Interviewer: The target is an archaeal thioredoxin, and the binder is a 77-residue minibinder.

Target sequence: MKELVKREDSKALHVTDSSFDVLLRKYNLLVIDCWAPWCGPCRMLSPIIDELASRYVGKIVFGKLNVDENPEIPMRFGVNSIPTLLIFKEGKLVDRIVGAVPKVQLESILAKHV

Starting binder: PSEEEMRAFIREARRFLREVEGIDDPEVQRKYGVLLEGVEDLERAVSSSEARFAYRLYRAARRLLRRAVRRAARRAQ

Structure prediction before any mutation:
Amino acid sequence: MKELVKREDSKALHVTDSSFDVLLRKYNLLVIDCWAPWCGPCRMLSPIIDELASRYVGKIVFGKLNVDENPEIPMRFGVNSIPTLLIFKEGKLVDRIVGAVPKVQLESILAKHV
Amino acid sequence: PSEEEMRAFIREARRFLREVEGIDDPEVQRKYGVLLEGVEDLERAVSSSEARFAYRLYRAARRLLRRAVRRAARRAQ
Repeated sequence: MKELVKREDSKALHVTDSSFDVLLRKYNLLVIDCWAPWCGPCRMLSPIIDELASRYVGKIVFGKLNVDENPEIPMRFGVNSIPTLLIFKEGKLVDRIVGAVPKVQLESILAKHV
Repeated sequence: PSEEEMRAFIREARRFLREVEGIDDPEVQRKYGVLLEGVEDLERAVSSSEARFAYRLYRAARRLLRRAVRRAARRAQ
């Protein structure tokens, strides 16, 4: 028998300045990918984030936030370059990953918070 | 962006902030605070490489404040 998996949890969410606080309260472990269209490394990281969102369904919620359209969250959390992943646990920033790091390193860091 | 472009932005943003200071709308007041803080930070560090990224964020913040001001004006009519 083939089980259908709901897709809304298997891809990174579209996050905005206005939706961030709601999502932060809703999810115990939230990872925000701060990116912009002009950032080449950001575009290379994007499919990896989608893969991880699928892999960690039920454990980590991933969101993507375009800093050109949503400057307030990056400003609030001191983002000085992109790509940057902000890792929130229980409504608090507990870690960040600056720059495009290898997938293995990214997974190692994320595993610390699961 | 060049240092000259960033300094021109700082001057224009401060003029705009003075024009919209005190508008009685919660969204405008919050976005005003965000842009003001950003302009002050940029002014302190305009020659640094980090300033170029911050400049992009603060241009976006100014755009959002303008939108909020326009929305507030429509609600007052």

Where is the site?

Designer: It spans the target's helical Pro71, Glu72, Pro74 and Met75, and its loop residues Trp38, Val67, Asp68, Glu69, Val79, Asn80, Ser81 and Ile82. All other residues we name are the binder's. The structures and outcomes are model predictions, untested by experiment.

Interviewer: What does R30H/V34F do in helix 2?

Designer: Arg30 forms a salt bridge with Glu72, while Val34 touches Glu72 and Met75. The variant far outperforms the start in silico and becomes the baseline. His30 hydrogen-bonds to Glu72 and Phe34 also reaches Pro71, though Lys31 loses its Glu72 salt bridge. Either mutation could be responsible.

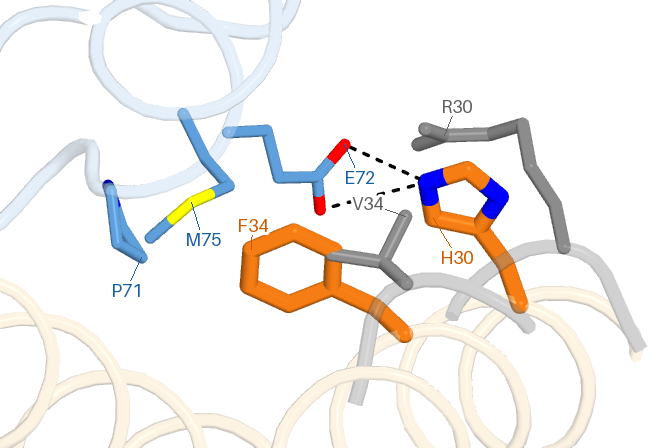
V34F and R30H, old side chains gray and new orange, with target Pro71, Glu72 and Met75 in blue. Throughout, dashed lines are the polar contacts of just the one model drawn; the description keeps to bonds found in a majority of the models.

Interviewer: And F34V/R52Y/L64Q?

Designer: Phe34 covers Pro71, Glu72 and Met75, Arg52 has no steady partner, and Leu64 touches Pro71. This round is expected to enhance affinity greatly and is carried forward. Val34 gives up Pro71, but Tyr52 meets Trp38, Gln64 adds a hydrogen bond to Glu69's backbone, and Lys31 regains Glu72. The added aromatic and polar contacts plausibly help.

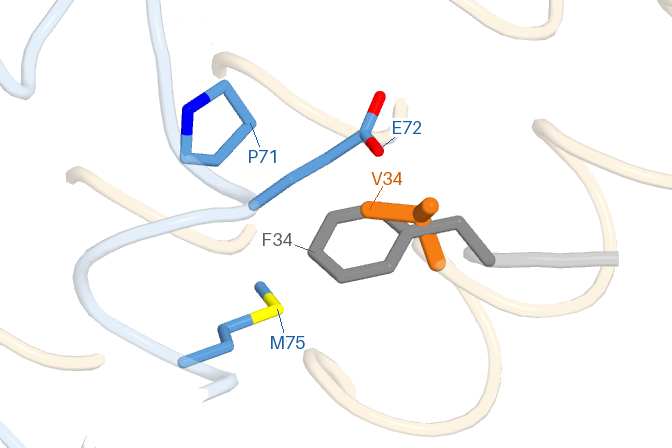
F34V beside target Pro71, Glu72 and Met75.

Interviewer: What about E37G/E50R?

Designer: Glu37 rests on Met75, and Glu50 on Asn80. The pair underperforms in silico, so the baseline stays. Arg50 keeps Asn80, but neither Gly37 nor Val34 holds Met75. Glycine may also loosen the helix.

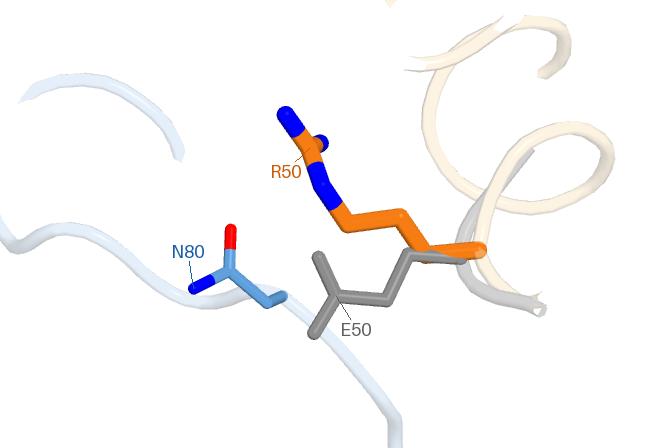
E50R beside target Asn80.

Interviewer: How does A60N/A61R fare?

Designer: Ala60 sits against Pro71, and Ala61 grazes Pro71 and Met75. The change is expected to reduce affinity sharply. No reliable binding arrangement emerges, perhaps because larger side chains crowd this close approach.

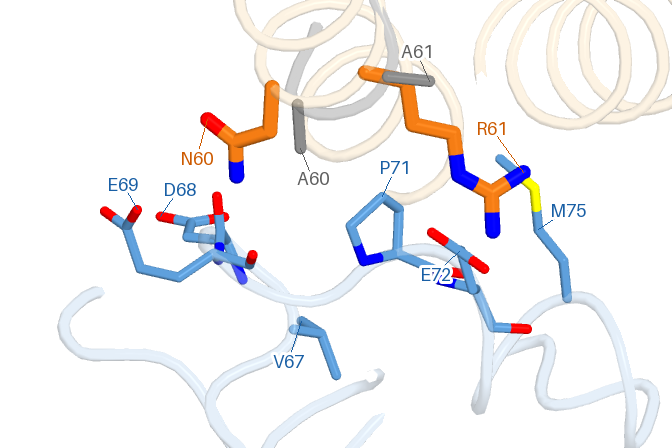
A60N and A61R, laid onto the earlier pose, near target Asp68, Pro71 and Met75.

Interviewer: And E50S/R56Y?

Designer: Glu50 touches Asn80, while Arg56 lies on Trp38 and pairs with Asp68. In silico, this underperforms the baseline. Neither replacement holds a steady contact, and Tyr52 loses Trp38. Losing the salt bridge probably contributes.

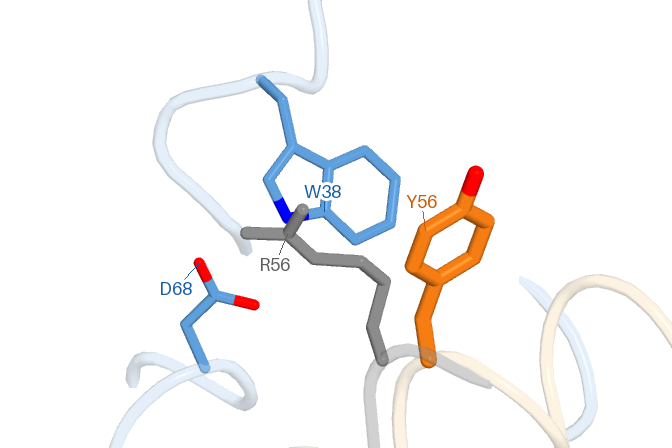
R56Y with target Trp38 and Asp68.

Interviewer: What happens with E37H/F53S/R56Y?

Designer: Glu37 touches Met75, Arg56 meets Trp38 and Asp68, and Phe53 nestles among Trp38, Val67 and Val79 through Ile82. The variant underperforms badly in silico and cannot be placed confidently. Small, polar serine likely leaves that largely hydrophobic patch uncovered, compounding the loss of arginine.

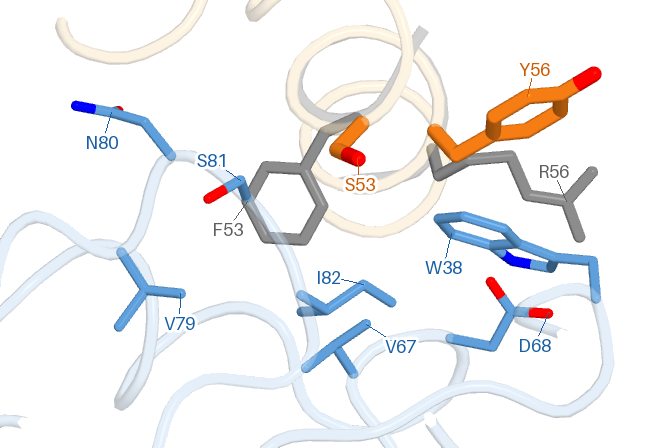
F53S and R56Y near target Trp38, Asp68 and Ile82.

Interviewer: And V34R/E50S?

Designer: Val34 contacts Glu72 and Met75, and Glu50 contacts Asn80. These mutations are expected to reduce affinity greatly, and the pose is uncertain. Arginine may fit valine's compact space poorly, despite the nearby negative charge, but its effect is not isolated.

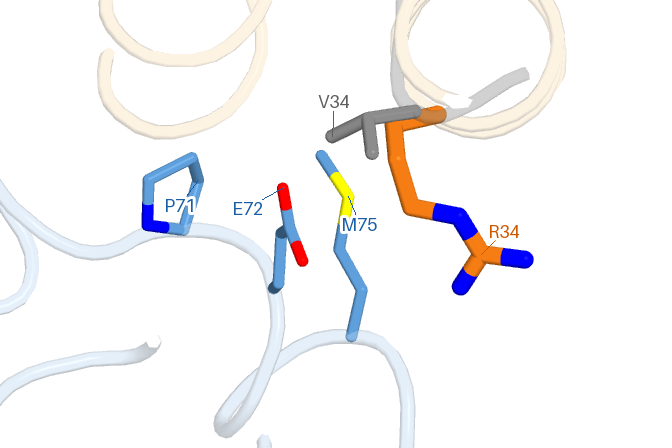
V34R beside target Pro71, Glu72 and Met75.

Interviewer: What does F53L/L57K do?

Designer: Phe53 occupies the patch beside Trp38, and Leu57 lies against Val67, Pro71, Pro74 and Met75. This heavily underperforms in silico, with no dependable pose. Burying lysine's charge among nonpolar residues is a likely cost.

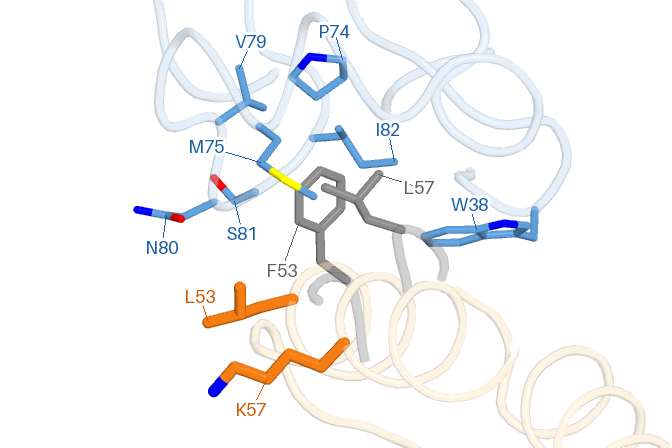
F53L and L57K near target Trp38, Pro74, Met75 and Ile82.

Interviewer: How about G38R/F53Y/L57F?

Designer: The binder's Gly38 skims Met75, while Phe53 and Leu57 fill their neighbouring patches. A large reduction in affinity is expected. All three residues grow, so crowding is plausible, though there is no trustworthy complex to inspect.

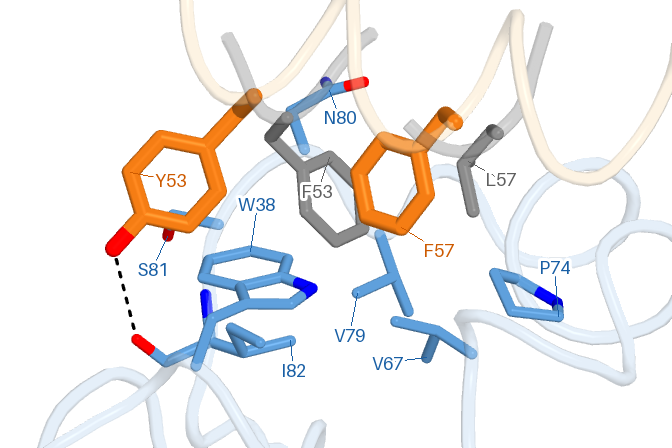
F53Y and L57F near target Trp38, Val67 and Pro74.

Interviewer: And E50T/F53I?

Designer: Glu50 touches Asn80, and Phe53 spans Trp38, Val67 and Val79 through Ile82. The pair underperforms by a wide margin in silico. Thr50 keeps Asn80, but Ile53 reaches only Trp38 and Asn80. Branching close to the backbone may be the wrong shape here.

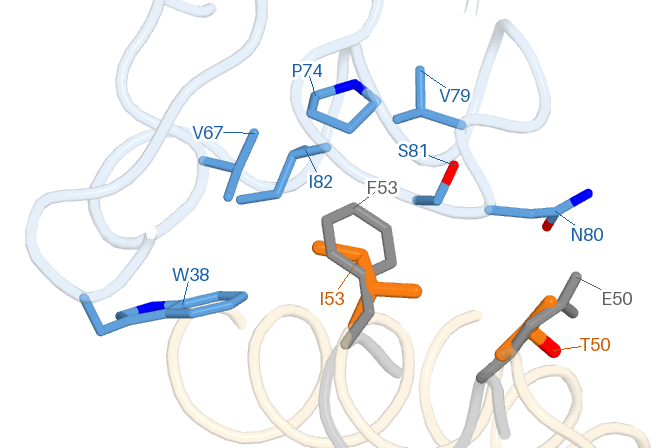
F53I and E50T near target Trp38, Asn80 and Ile82.

Interviewer: What comes of E37Q/L57G/A61V?

Designer: Glu37 touches Met75, Leu57 covers the patch around Pro74, and Ala61 brushes Pro71 and Met75. The round is expected to reduce affinity steeply, leaving the binder's placement unresolved. Removing leucine's side chain probably opens a cavity.

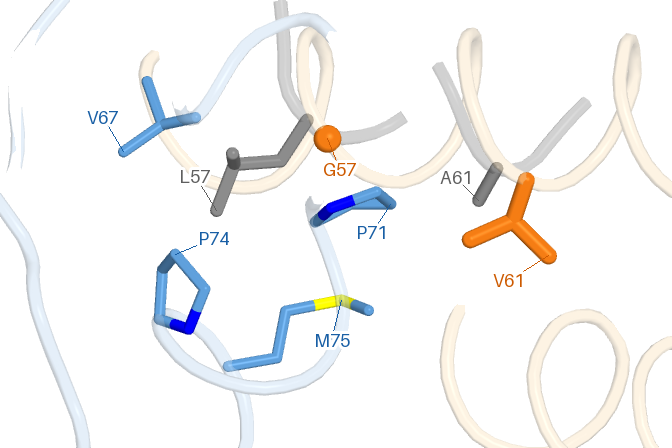
L57G and A61V with target Val67, Pro71, Pro74 and Met75.

Interviewer: And E50L/L57K?

Designer: Glu50 meets Asn80, and Leu57 that same nonpolar patch. In silico, the variant far underperforms the baseline and finds no convincing pose. Lysine's charge is again the likely problem.

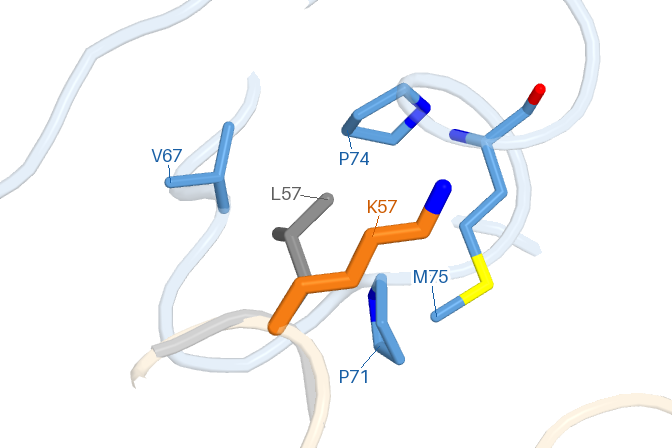
L57K, laid onto the earlier pose, with target Val67, Pro71, Pro74 and Met75.

Interviewer: What about F53L/Y58A?

Designer: Phe53 fills the patch beside Trp38, while Tyr58 has no stable contact in this baseline. The pair outperforms it in silico and replaces it. Leu53 keeps all of phenylalanine's partners except Val67, and Ala58 just brushes Met75. The contacts don't explain the gain, but leucine's acceptance here points to lysine as the trouble in F53L/L57K.

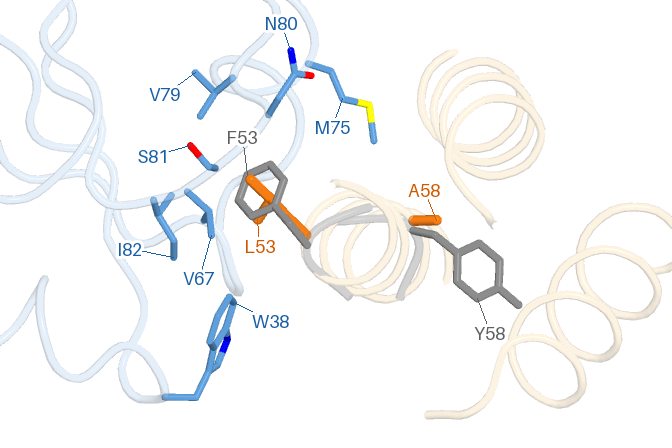
F53L and Y58A near target Trp38, Met75 and Ile82.

Interviewer: And E37Q/S47G?

Designer: Glu37 now only grazes Met75, and Ser47, in a loop, has no steady partner. This is expected to enhance affinity, and both mutations join the baseline. Gln37 settles against Met75, while Gly47 makes no lasting contact. A neutral amide may suit methionine better, or glycine may ease the turn.

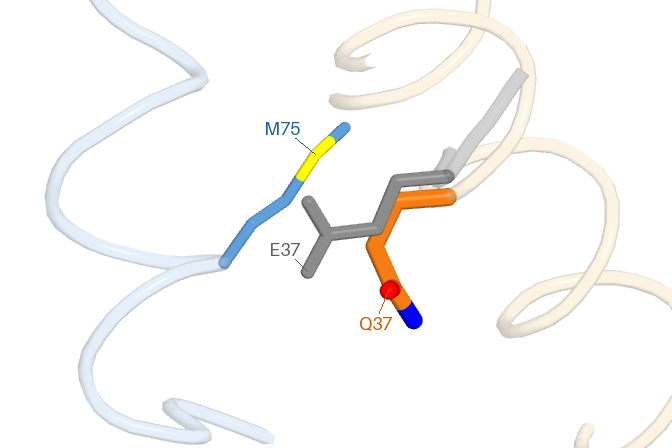
E37Q beside target Met75.

Interviewer: How does G38M/L57G/A61F do?

Designer: Gly38 and Ala61 lightly touch Met75, Ala61 also skims Pro71, and Leu57 fills its patch. The variant underperforms severely in silico, without a reliable pose. Added bulk nearby apparently cannot substitute for leucine.

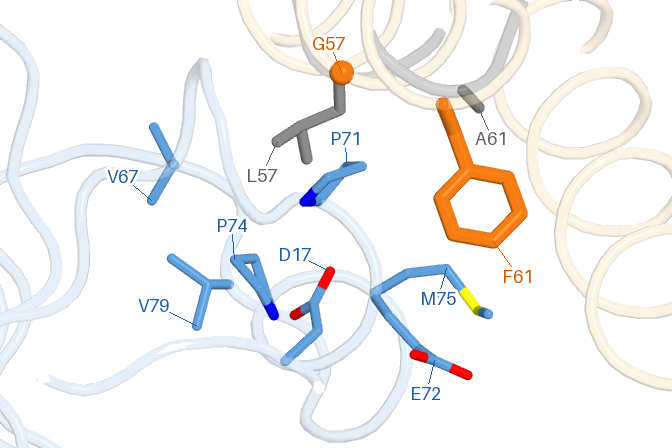
L57G and A61F near target Val67, Pro71, Pro74 and Met75.

Interviewer: And G38S/L57F/A60S?

Designer: Gly38 skims Met75, Leu57 covers its patch, and Ala60 touches Pro71. The combination is expected to reduce affinity. Yet Ser38 contacts Met75, Phe57 keeps leucine's partners, and Ser60 hydrogen-bonds to Asp68's backbone. Gln64 does lose Pro71, but the contacts offer no clear explanation.

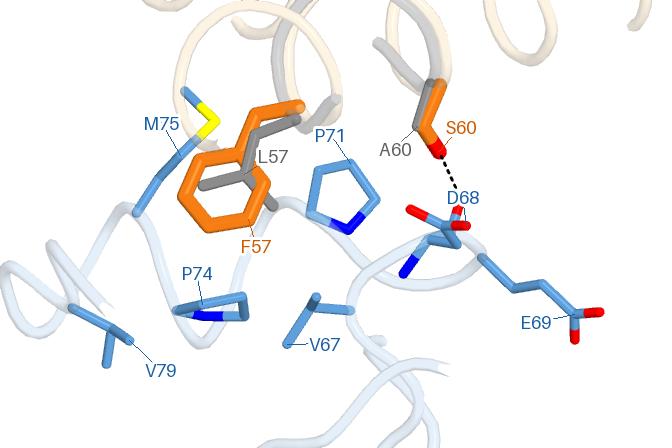
L57F and A60S near target Asp68, Pro71 and Met75.

Interviewer: What does H30Y/R56H do?

Designer: His30 hydrogen-bonds to Glu72, and Arg56 engages Trp38 and Asp68. This greatly underperforms in silico. Tyr30 preserves the hydrogen bond and His56 still touches Trp38, but the Asp68 salt bridge disappears, as does Gln37's contact with Met75. As with R56Y, losing the positive charge probably matters.

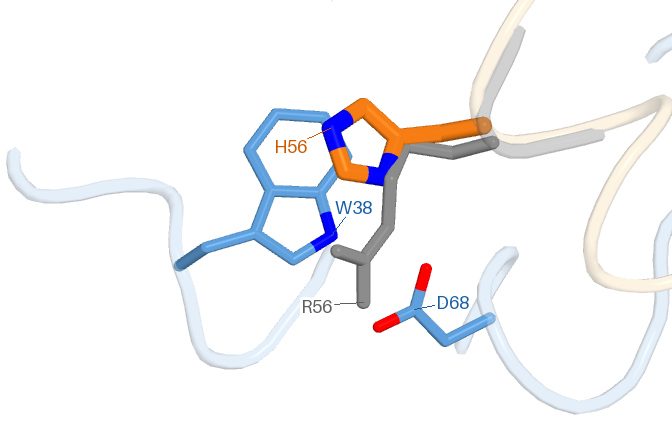
R56H with target Trp38 and Asp68.

Interviewer: Which design is best overall?

Designer: The one carrying R30H/E37Q/S47G/R52Y/F53L/Y58A/L64Q, which far outperforms the start in silico and has a confidently predicted interface.

Its sequence: PSEEEMRAFIREARRFLREVEGIDDPEVQHKYGVLLQGVEDLERAVGSSEAYLAYRLARAARRQLRRAVRRAARRAQ

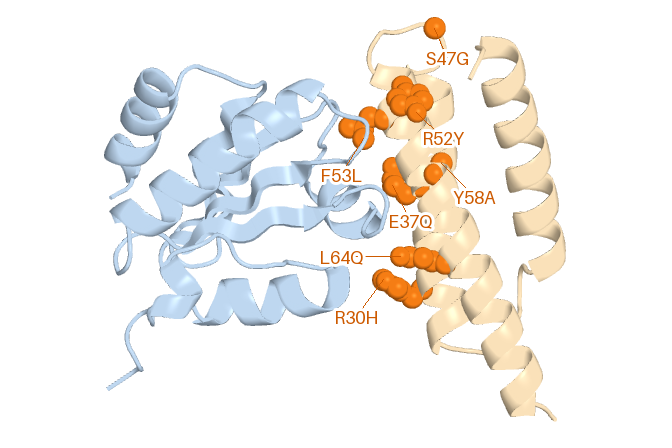
The final complex, target pale blue and binder pale orange, with side chains that differ from the start as orange spheres.

Interviewer: So what does this target want from a binder?

Designer: The predictions favor a hydrophobic center on helix 3, with Leu57 against the target's Val67, Pro71, Pro74 and Met75, and leucine or phenylalanine at 53 between Trp38 and the loop around Asn80. Beside it, they favor aromatic Tyr52 on Trp38, positive Arg56 paired with Asp68, and hydrogen bonds from Arg63 and Gln64 to the target's backbone. On helix 2, His30 and Lys31 give Glu72 polar partners, while Val34 and Gln37 cover Met75.

Because the mutations come in groups, individual preferences remain inferences. Still, the predictions favor keeping alanine at 60 and 61, retaining Arg56, and avoiding lysine, glycine or phenylalanine at 57, serine, isoleucine or tyrosine at 53, and arginine at 34.